Mutating a helical minibinder against a MerR family regulator

The target was a MerR family transcriptional regulator from Actinomycetes, possibly a single domain of the full protein. The site considered here lay almost entirely on helices and mixed hydrophobic side chains with charged ones.

Target sequence: MTTLTPAATADRTGVSLDTLRYYEREGLIGPIRRTAGGRRQYTEDDVFWIGLVTCFREAGLGIADLRGFVAMLRAEHSVQDRVAFLRERRTVLEERVEALRRAIKVLDEKIDYYGGA

The starting binder, 77 residues long: SEELEKIEEKFKRLLLKALEWYIRQLEKLDEEGSNDQEKAKQYDEEFKQMFFKIFDLRMKNLKELKDKDKDKDKDKD

Computed backbone of the complex, before any changes:
């Protein structure tokens, strides 16, 4: 089984070591395996969950929604349960992404208006 | 750091597209009335692989940006 150190995991995922500990504390990833000396060992599966959580968090999902989403995917719920959960969350995510795109567009338009000043 | 924001925006779009694809495949199974757990698991794995590729791409782009900021005359990546 191939594992990564915390530093390698942070480099691979683009998140800080503090963020990795935060995700573990909030139950969004893990439980994280430890060496005999107590050092954390991250698997490729852990890297996937770190990436997924980061993606949705940056899209604006709150911690409770993230916890529910992770639990849904880990538990291998029925197709019907997955679809129902994801449809509900997709609308929230789409609205958040569109709000971010609109905010960026407004900033770009103001920069153009001032002549790039 | 405008370049960093553009990399992160591109990355978010790719991840959202991967999520939309995944949801659509599960919706097709639901519409067919199928409880095919093996096919759902195949979609789970494909989605997982798409995420791995997207994250690897993001890390490559961020490394290239970091190397540009450091000293452009030394880096070939």
């Amino acid at each position: 089984m191939t594992t990564l150190t915390p530093a390698a995991t942070a480099d691979r995922t683009g998140v800080s070591l503090d963020t990795l500990r935060y995700y573990e504390r909030e139950g969004l990833i893990g439980p994280i395996r430890r060496t005999a000396g107590g050092r954390r060992q991250y698997t490729e599966d852990d890297v996937f969950w770190i990436g997924l959580v980061t993606c949705f968090r940056e899209a604006g999902l709150g911690i409770a929604d993230l916890r529910g989403f992770v639990a849904m995917l880990r538990a291998e719920h029925s197709v019907q349960d997955r679809v129902a959960f994801l449809r509900e969350r997709r609308t929230v995510l789409e609205e958040r992404v569109e709000a971010l795109r609109r905010a960026i567009k407004v900033l770009d338009e103001k920069i153009d208006y001032y002549g790039g000043a | 750091s405008e370049e960093l924001e553009k990399i992160e925006e591109k990355f978010k779009r790719l991840l959202l597209k991967a999520l939309e694809w995944y949801i659509r495949q599960l919706e097709k199974l639901d519409e067919e009335g199928s409880n095919d757990q093996e096919k759902a698991k195949q979609y789970d794995e494909e989605f997982k692989q798409m995420f791995f590729k997207i994250f690897d791409l993001r890390m490559k782009n961020l490394k290239e940006l970091k190397d540009k900021d450091k000293d452009k005359d030394k880096d070939k990546d």

All structures and binding outcomes described here were predicted by computation, and none was measured. In each round, mutations were made in the best design so far, called the reference, and the variant was compared with it.

1. L26A in the binder's first helix, combined with Q37N and D44E in its second, was predicted to impair binding. The mutations trimmed a hydrophobic side chain, shortened an amide and lengthened an acid. Neither the start nor the variant could be placed reliably on the target, so contacts offered no explanation, and no single mutation could be blamed.

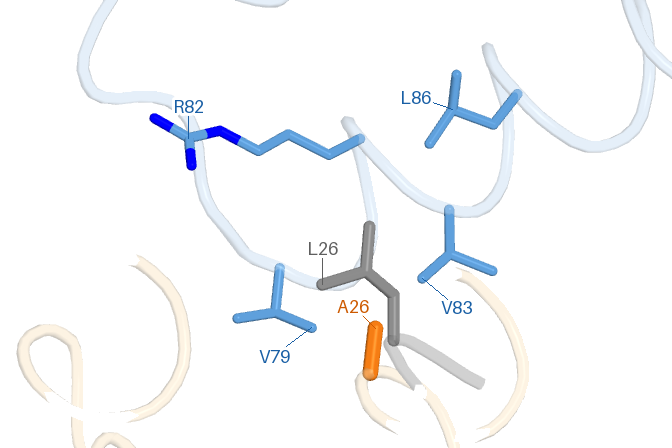
Binder mutation L26A, with the old side chain in gray, the new one in orange, and target residues V79, R82, V83 and L86 in blue. Only one of the repeated predictions is pictured each time, with dashes for its possible hydrogen bonds; the description keeps to bonds found in a majority of the models.

2. With R58I, in the second helix, predicted affinity fell. A long, positive side chain gave way to a branched hydrophobic one, but the binding mode remained uncertain, and the loss could not be traced to a contact.

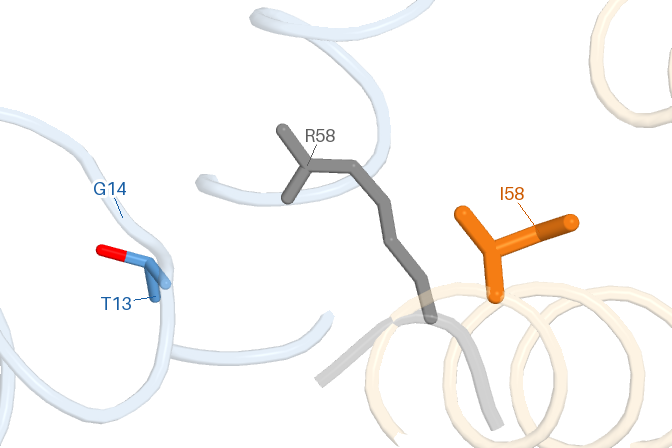
Binder mutation R58I near target residues T13 and G14.

3. R58A also underperformed in silico, again without a dependable binding mode. Alanine suits helices well, so isoleucine's weaker helix preference was unlikely to explain both results. The arginine's charge or reach may have been useful.

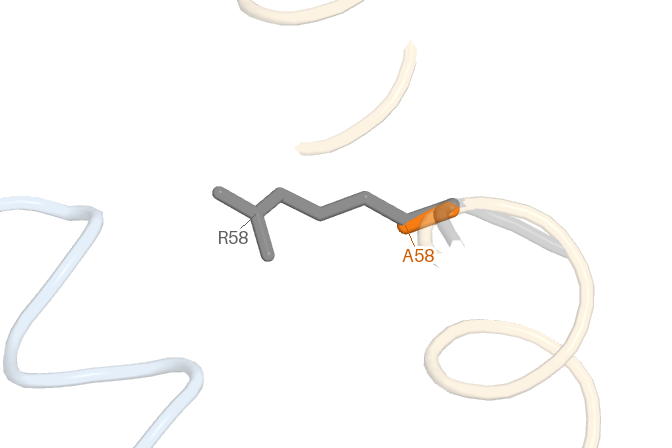
Binder mutation R58A, with the old binder laid onto the new pose and no target residue close enough to draw.

4. D44I, in the second helix, was predicted to be neutral. Exchanging an acid for a hydrophobic residue left the binder's placement unresolved, and the starting design remained the reference.

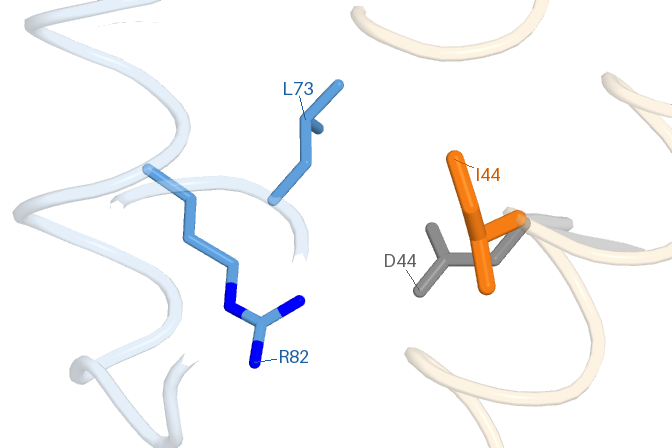
Binder mutation D44I with target residues L73 and R82.

5. E8Q, in the first helix, left predicted affinity about the same. The uncharged glutamine grazed target E58, whereas the original glutamate's position on the target was uncertain. Removing a negative charge near an acid might have seemed helpful, but it brought no clear gain and was not kept.

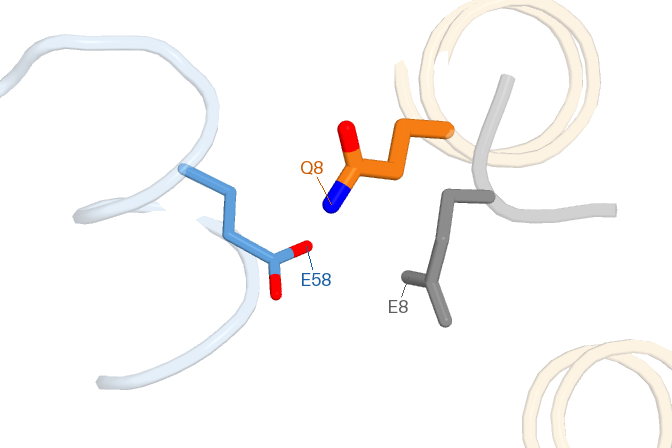
Binder mutation E8Q beside target residue E58.

6. E27D, also in the first helix, was expected to reduce affinity. Neither design had a trustworthy pose from which to read contacts. Aspartate keeps the charge but is shorter and less favorable in a helix, and either difference could have mattered.

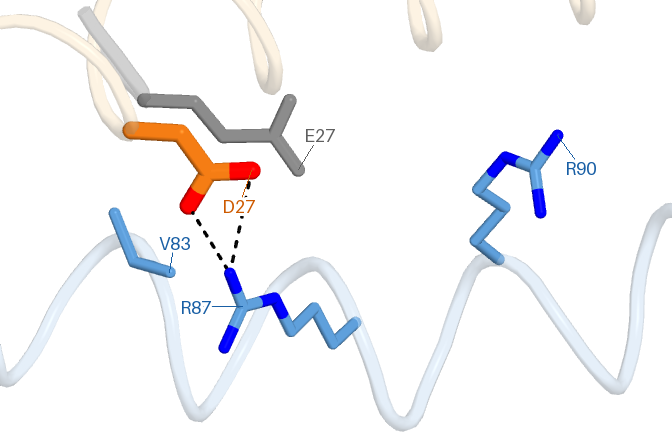
Binder mutation E27D with target residues V83, R87 and R90.

7. E9P in the first helix, together with F52L and F55Y in the second, was predicted to improve binding, and the variant became the reference. An interface could now be made out. Binder L52 rested against target V47 and F48, a hydrophobic pair suited to leucine, while binder Y55 lay on target T13 and G51, where glycine's lack of a side chain plausibly left room for a ring. Binder P9 made no consistent contact. The packing pointed toward the second helix, although this round alone could not divide the credit.

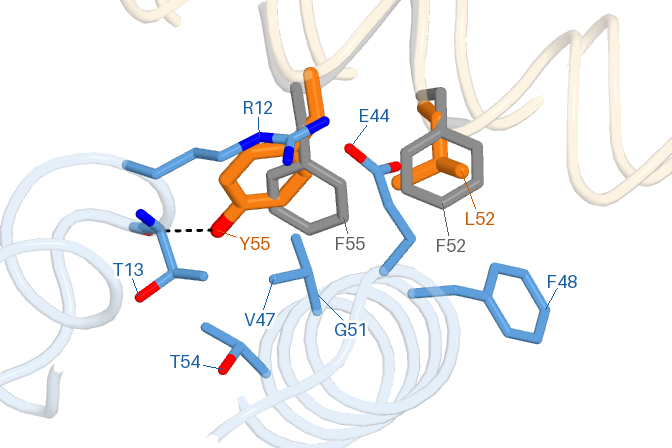
Binder mutations F55Y and F52L among target residues R12, T13, E44, V47, F48, G51 and T54.

8. M59I, in the second helix, was predicted to be deleterious. Methionine had packed against target R12, whereas isoleucine only skimmed D11, R12 and T13, perhaps because it was shorter and less flexible. Elsewhere, a salt bridge to target R87 passed from binder D30 to E27, and binder Y22 and D30 lost their packing on target L73 and V83, respectively.

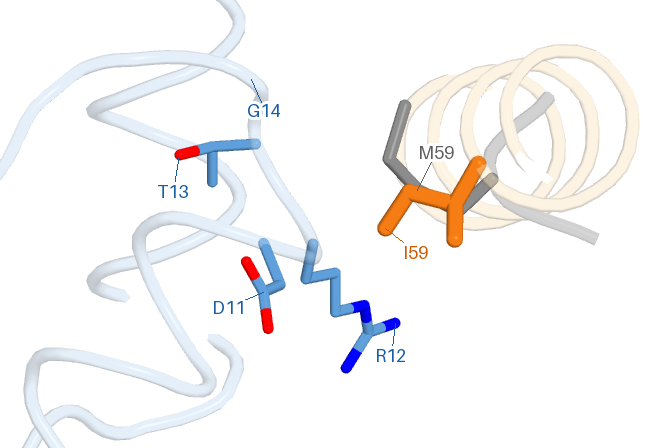
Binder mutation M59I beside target residues D11, R12, T13 and G14.

9. Predicted affinity barely moved with K41E, a charge reversal in the second helix. The lysine had formed a salt bridge with target E76, and the glutamate found no lasting partner. Among other changes, binder R58 gained a salt bridge with target E58, which may have offset the loss. The reference kept K41, though its ion pair appeared dispensable.

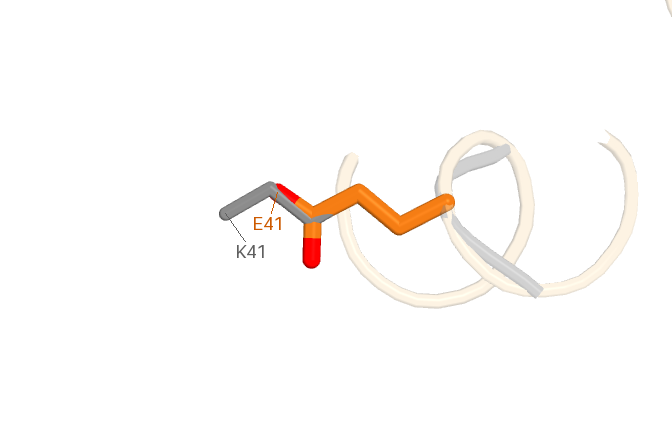
Binder mutation K41E, with the old binder superimposed on the new pose and no target residue near enough to show.

10. L52K underperformed the reference in silico. Leucine had covered target V47 and F48, but lysine made only glancing contact with F48. The binder also shifted, and its F47 moved from target F48 to L73. A charged side chain was probably a poor match for this hydrophobic patch.

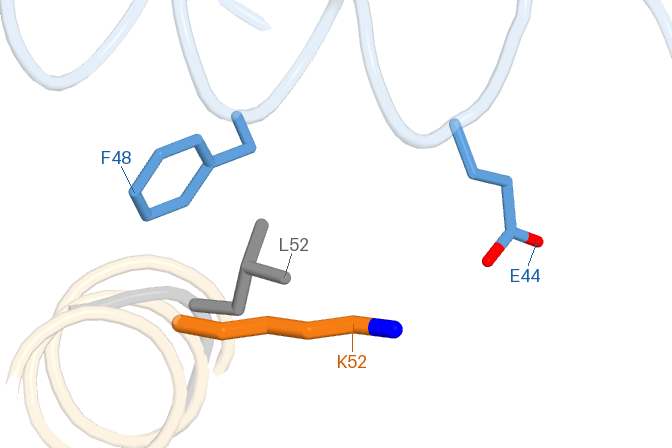
Binder mutation L52K near target residues E44 and F48, with the old binder laid onto the new pose.

11. With K12W, in the first helix, predicted affinity rose sharply. Lysine had merely brushed target E58, while tryptophan nestled among C55, E58, A59, L93, R96, V97 and L100. Its broad ring likely filled a largely hydrophobic hollow between target helices. Nearby packing rearranged too, with binder L19 leaving target F56 for R90 and binder L16 meeting target E94. This variant became the reference.

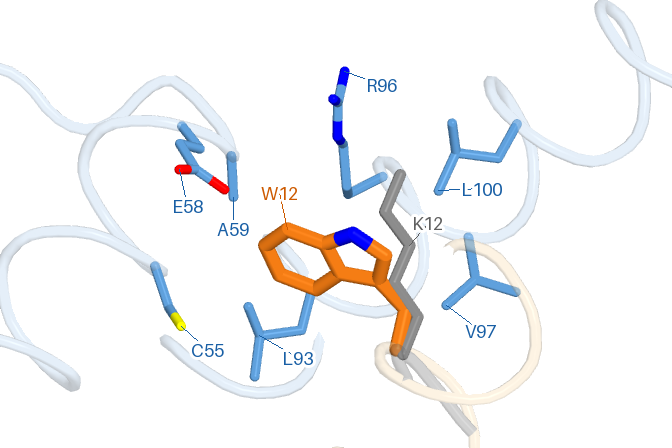
Binder mutation K12W among target residues C55, E58, A59, L93, R96, V97 and L100, with the old binder laid onto the new pose.

12. F11R and L29I in the first helix, together with F51L in the second, were predicted to impair binding severely. Binder position 11 traded packing on target C55 for a salt bridge with E58, and I29 settled against target V79, which leucine had scarcely reached. Binder F51 had spanned target F48, G51, L52 and C55, whereas L51 met L52 and F56. Binder W12 also lost contact with target C55. Removing two aromatic rings may have cost more than the new contacts returned, but the mutations' effects were not separated.

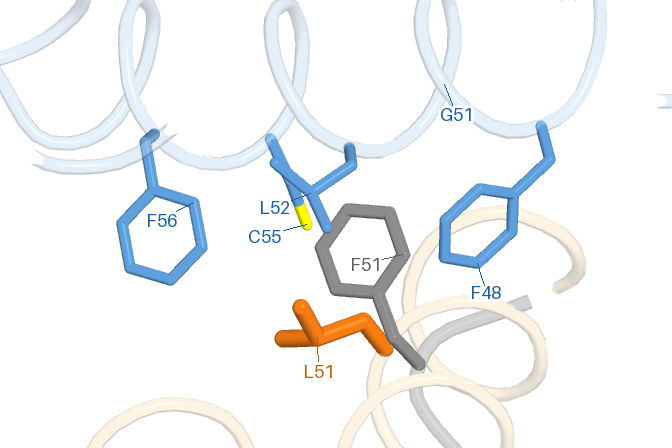
Binder mutation F51L with target residues F48, G51, L52, C55 and F56.

13. F51S was expected to reduce affinity greatly. Of the target surface that phenylalanine had covered, serine retained only F48. Binder Y55 also lost its packing and backbone hydrogen bond with target T13. This single mutation suggested that position 51 needed a large hydrophobic side chain, consistent with F51L having contributed to the previous loss.

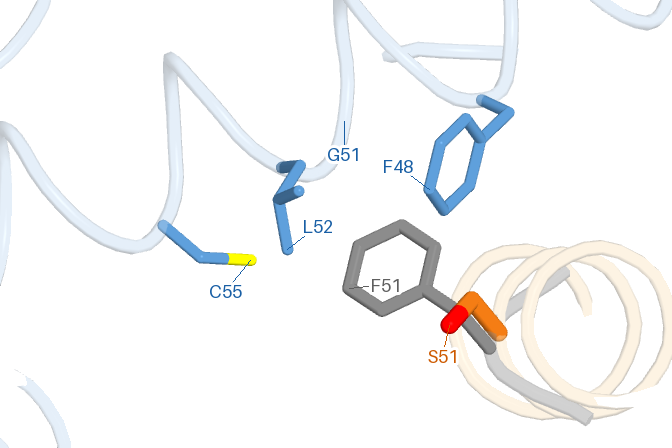
Binder mutation F51S with target residues F48, G51, L52 and C55.

14. L52F, which restored the starting residue, made predicted affinity fall steeply. Phenylalanine still lay against target V47 and F48 and even reached R12, so local contacts did not explain the drop, though binder Y22 lost a hydrogen bond to target R82. Taken with L52K, the result implied a preference for leucine's shape as well as its hydrophobicity. It also supported a role for F52L in round 7.

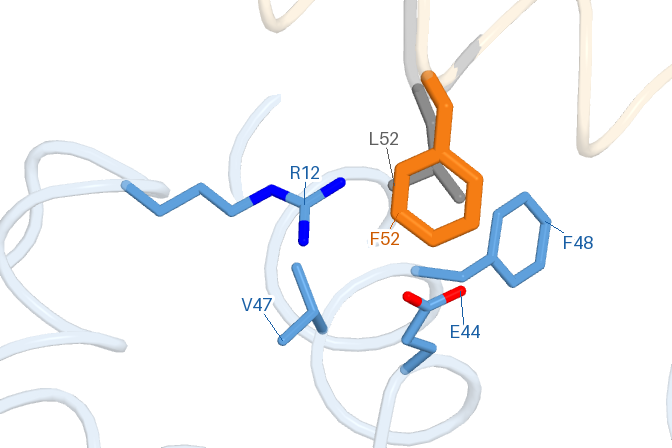
Binder mutation L52F with target residues R12, E44, V47 and F48.

15. P9E, another return to a starting residue, was predicted to be beneficial and was carried forward. In the reference, proline had come to rest on target I104. Glutamate kept that contact, added packing on L100 and R101, and formed a salt bridge with R101. The gain could have come from charge pairing, from removing a helix-disrupting proline, or both. E9P had therefore probably been a passenger in round 7.

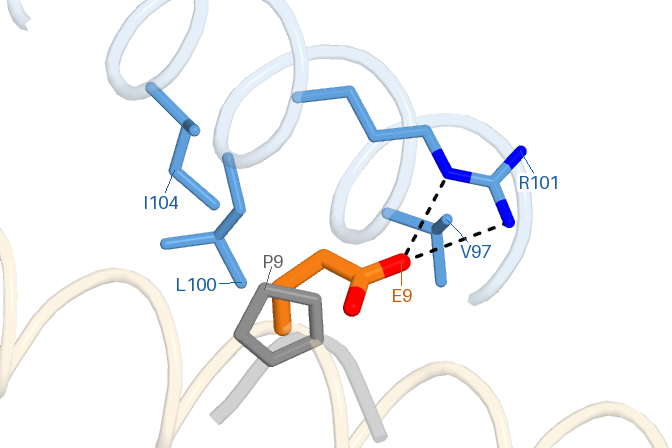
Binder mutation P9E with target residues V97, L100, R101 and I104.

16. W12K, likewise a reversion, was predicted to be strongly deleterious. Tryptophan had engaged target C55, A59, L93, R96 and L100, while lysine lay against only R96 and V97. Binder E2, E8 and E9 also lost packing on target L107, L100 and I104, respectively. The result mirrored round 11 and suggested that the ring anchored this end of the first helix.

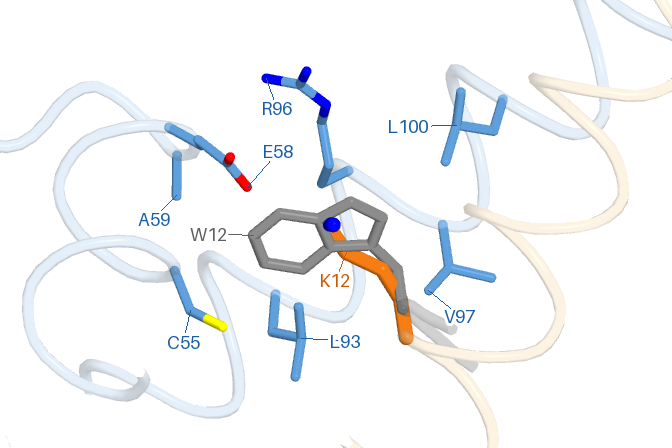
Binder mutation W12K among target residues C55, E58, A59, L93, R96, V97 and L100.

17. A40S, in the second helix, was predicted to be neutral and was not adopted. Alanine and serine both sat at the fringe of target R82, so the added hydroxyl apparently had little to do. Binder L19 lost contact with target L93 at no evident cost.

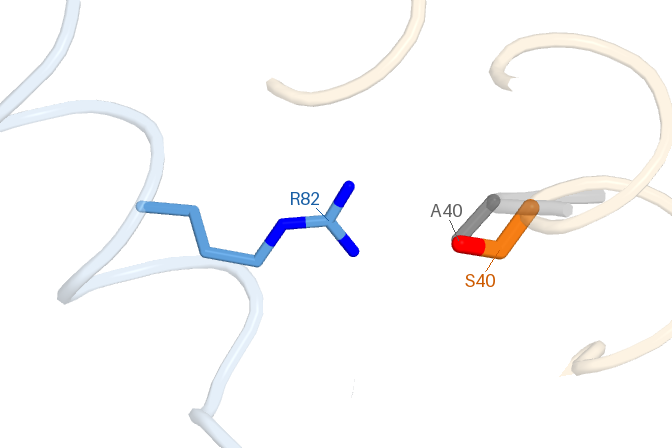
Binder mutation A40S beside target residue R82.

The best design came from round 15. It differed from the start by K12W, F52L and F55Y, far outperformed it in silico, and had a confidently predicted interface.

Final sequence: SEELEKIEEKFWRLLLKALEWYIRQLEKLDEEGSNDQEKAKQYDEEFKQMFLKIYDLRMKNLKELKDKDKDKDKDKD

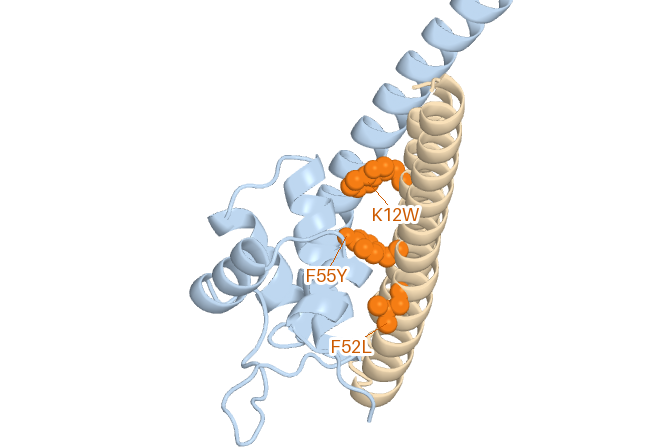
The whole final complex, with the target in pale blue, the binder in pale orange and the side chains that differ from the start as orange spheres.

Against this target, the predictions favored well-fitted hydrophobic anchors on both binder helices. The best supported were tryptophan at position 12, between target C55, A59, L93 and L100; phenylalanine at 51, across target F48, G51, L52 and C55; and leucine at 52, on target V47 and F48. Flexible methionine was preferred to isoleucine at 59. Binder Y55 hydrogen-bonded to the backbone of target T13, and binder L15, L16, L19, Y22, I23 and L26 lined the target stretch from R82 to E94, although none of these was tested alone.

Around that core, the predictions favored glutamate over proline at binder position 9, opposite target R101. The final model also paired binder E27, D44, K48, D56 and R58 with target R87, R82, D45, R12 and E58, respectively, with less certain individual value. The changes to avoid, by these predictions, were lysine at 12 or 52, a small polar residue at 51, a bulkier ring at 52 and, judging from the starting design, shortening E27 or making R58 nonpolar.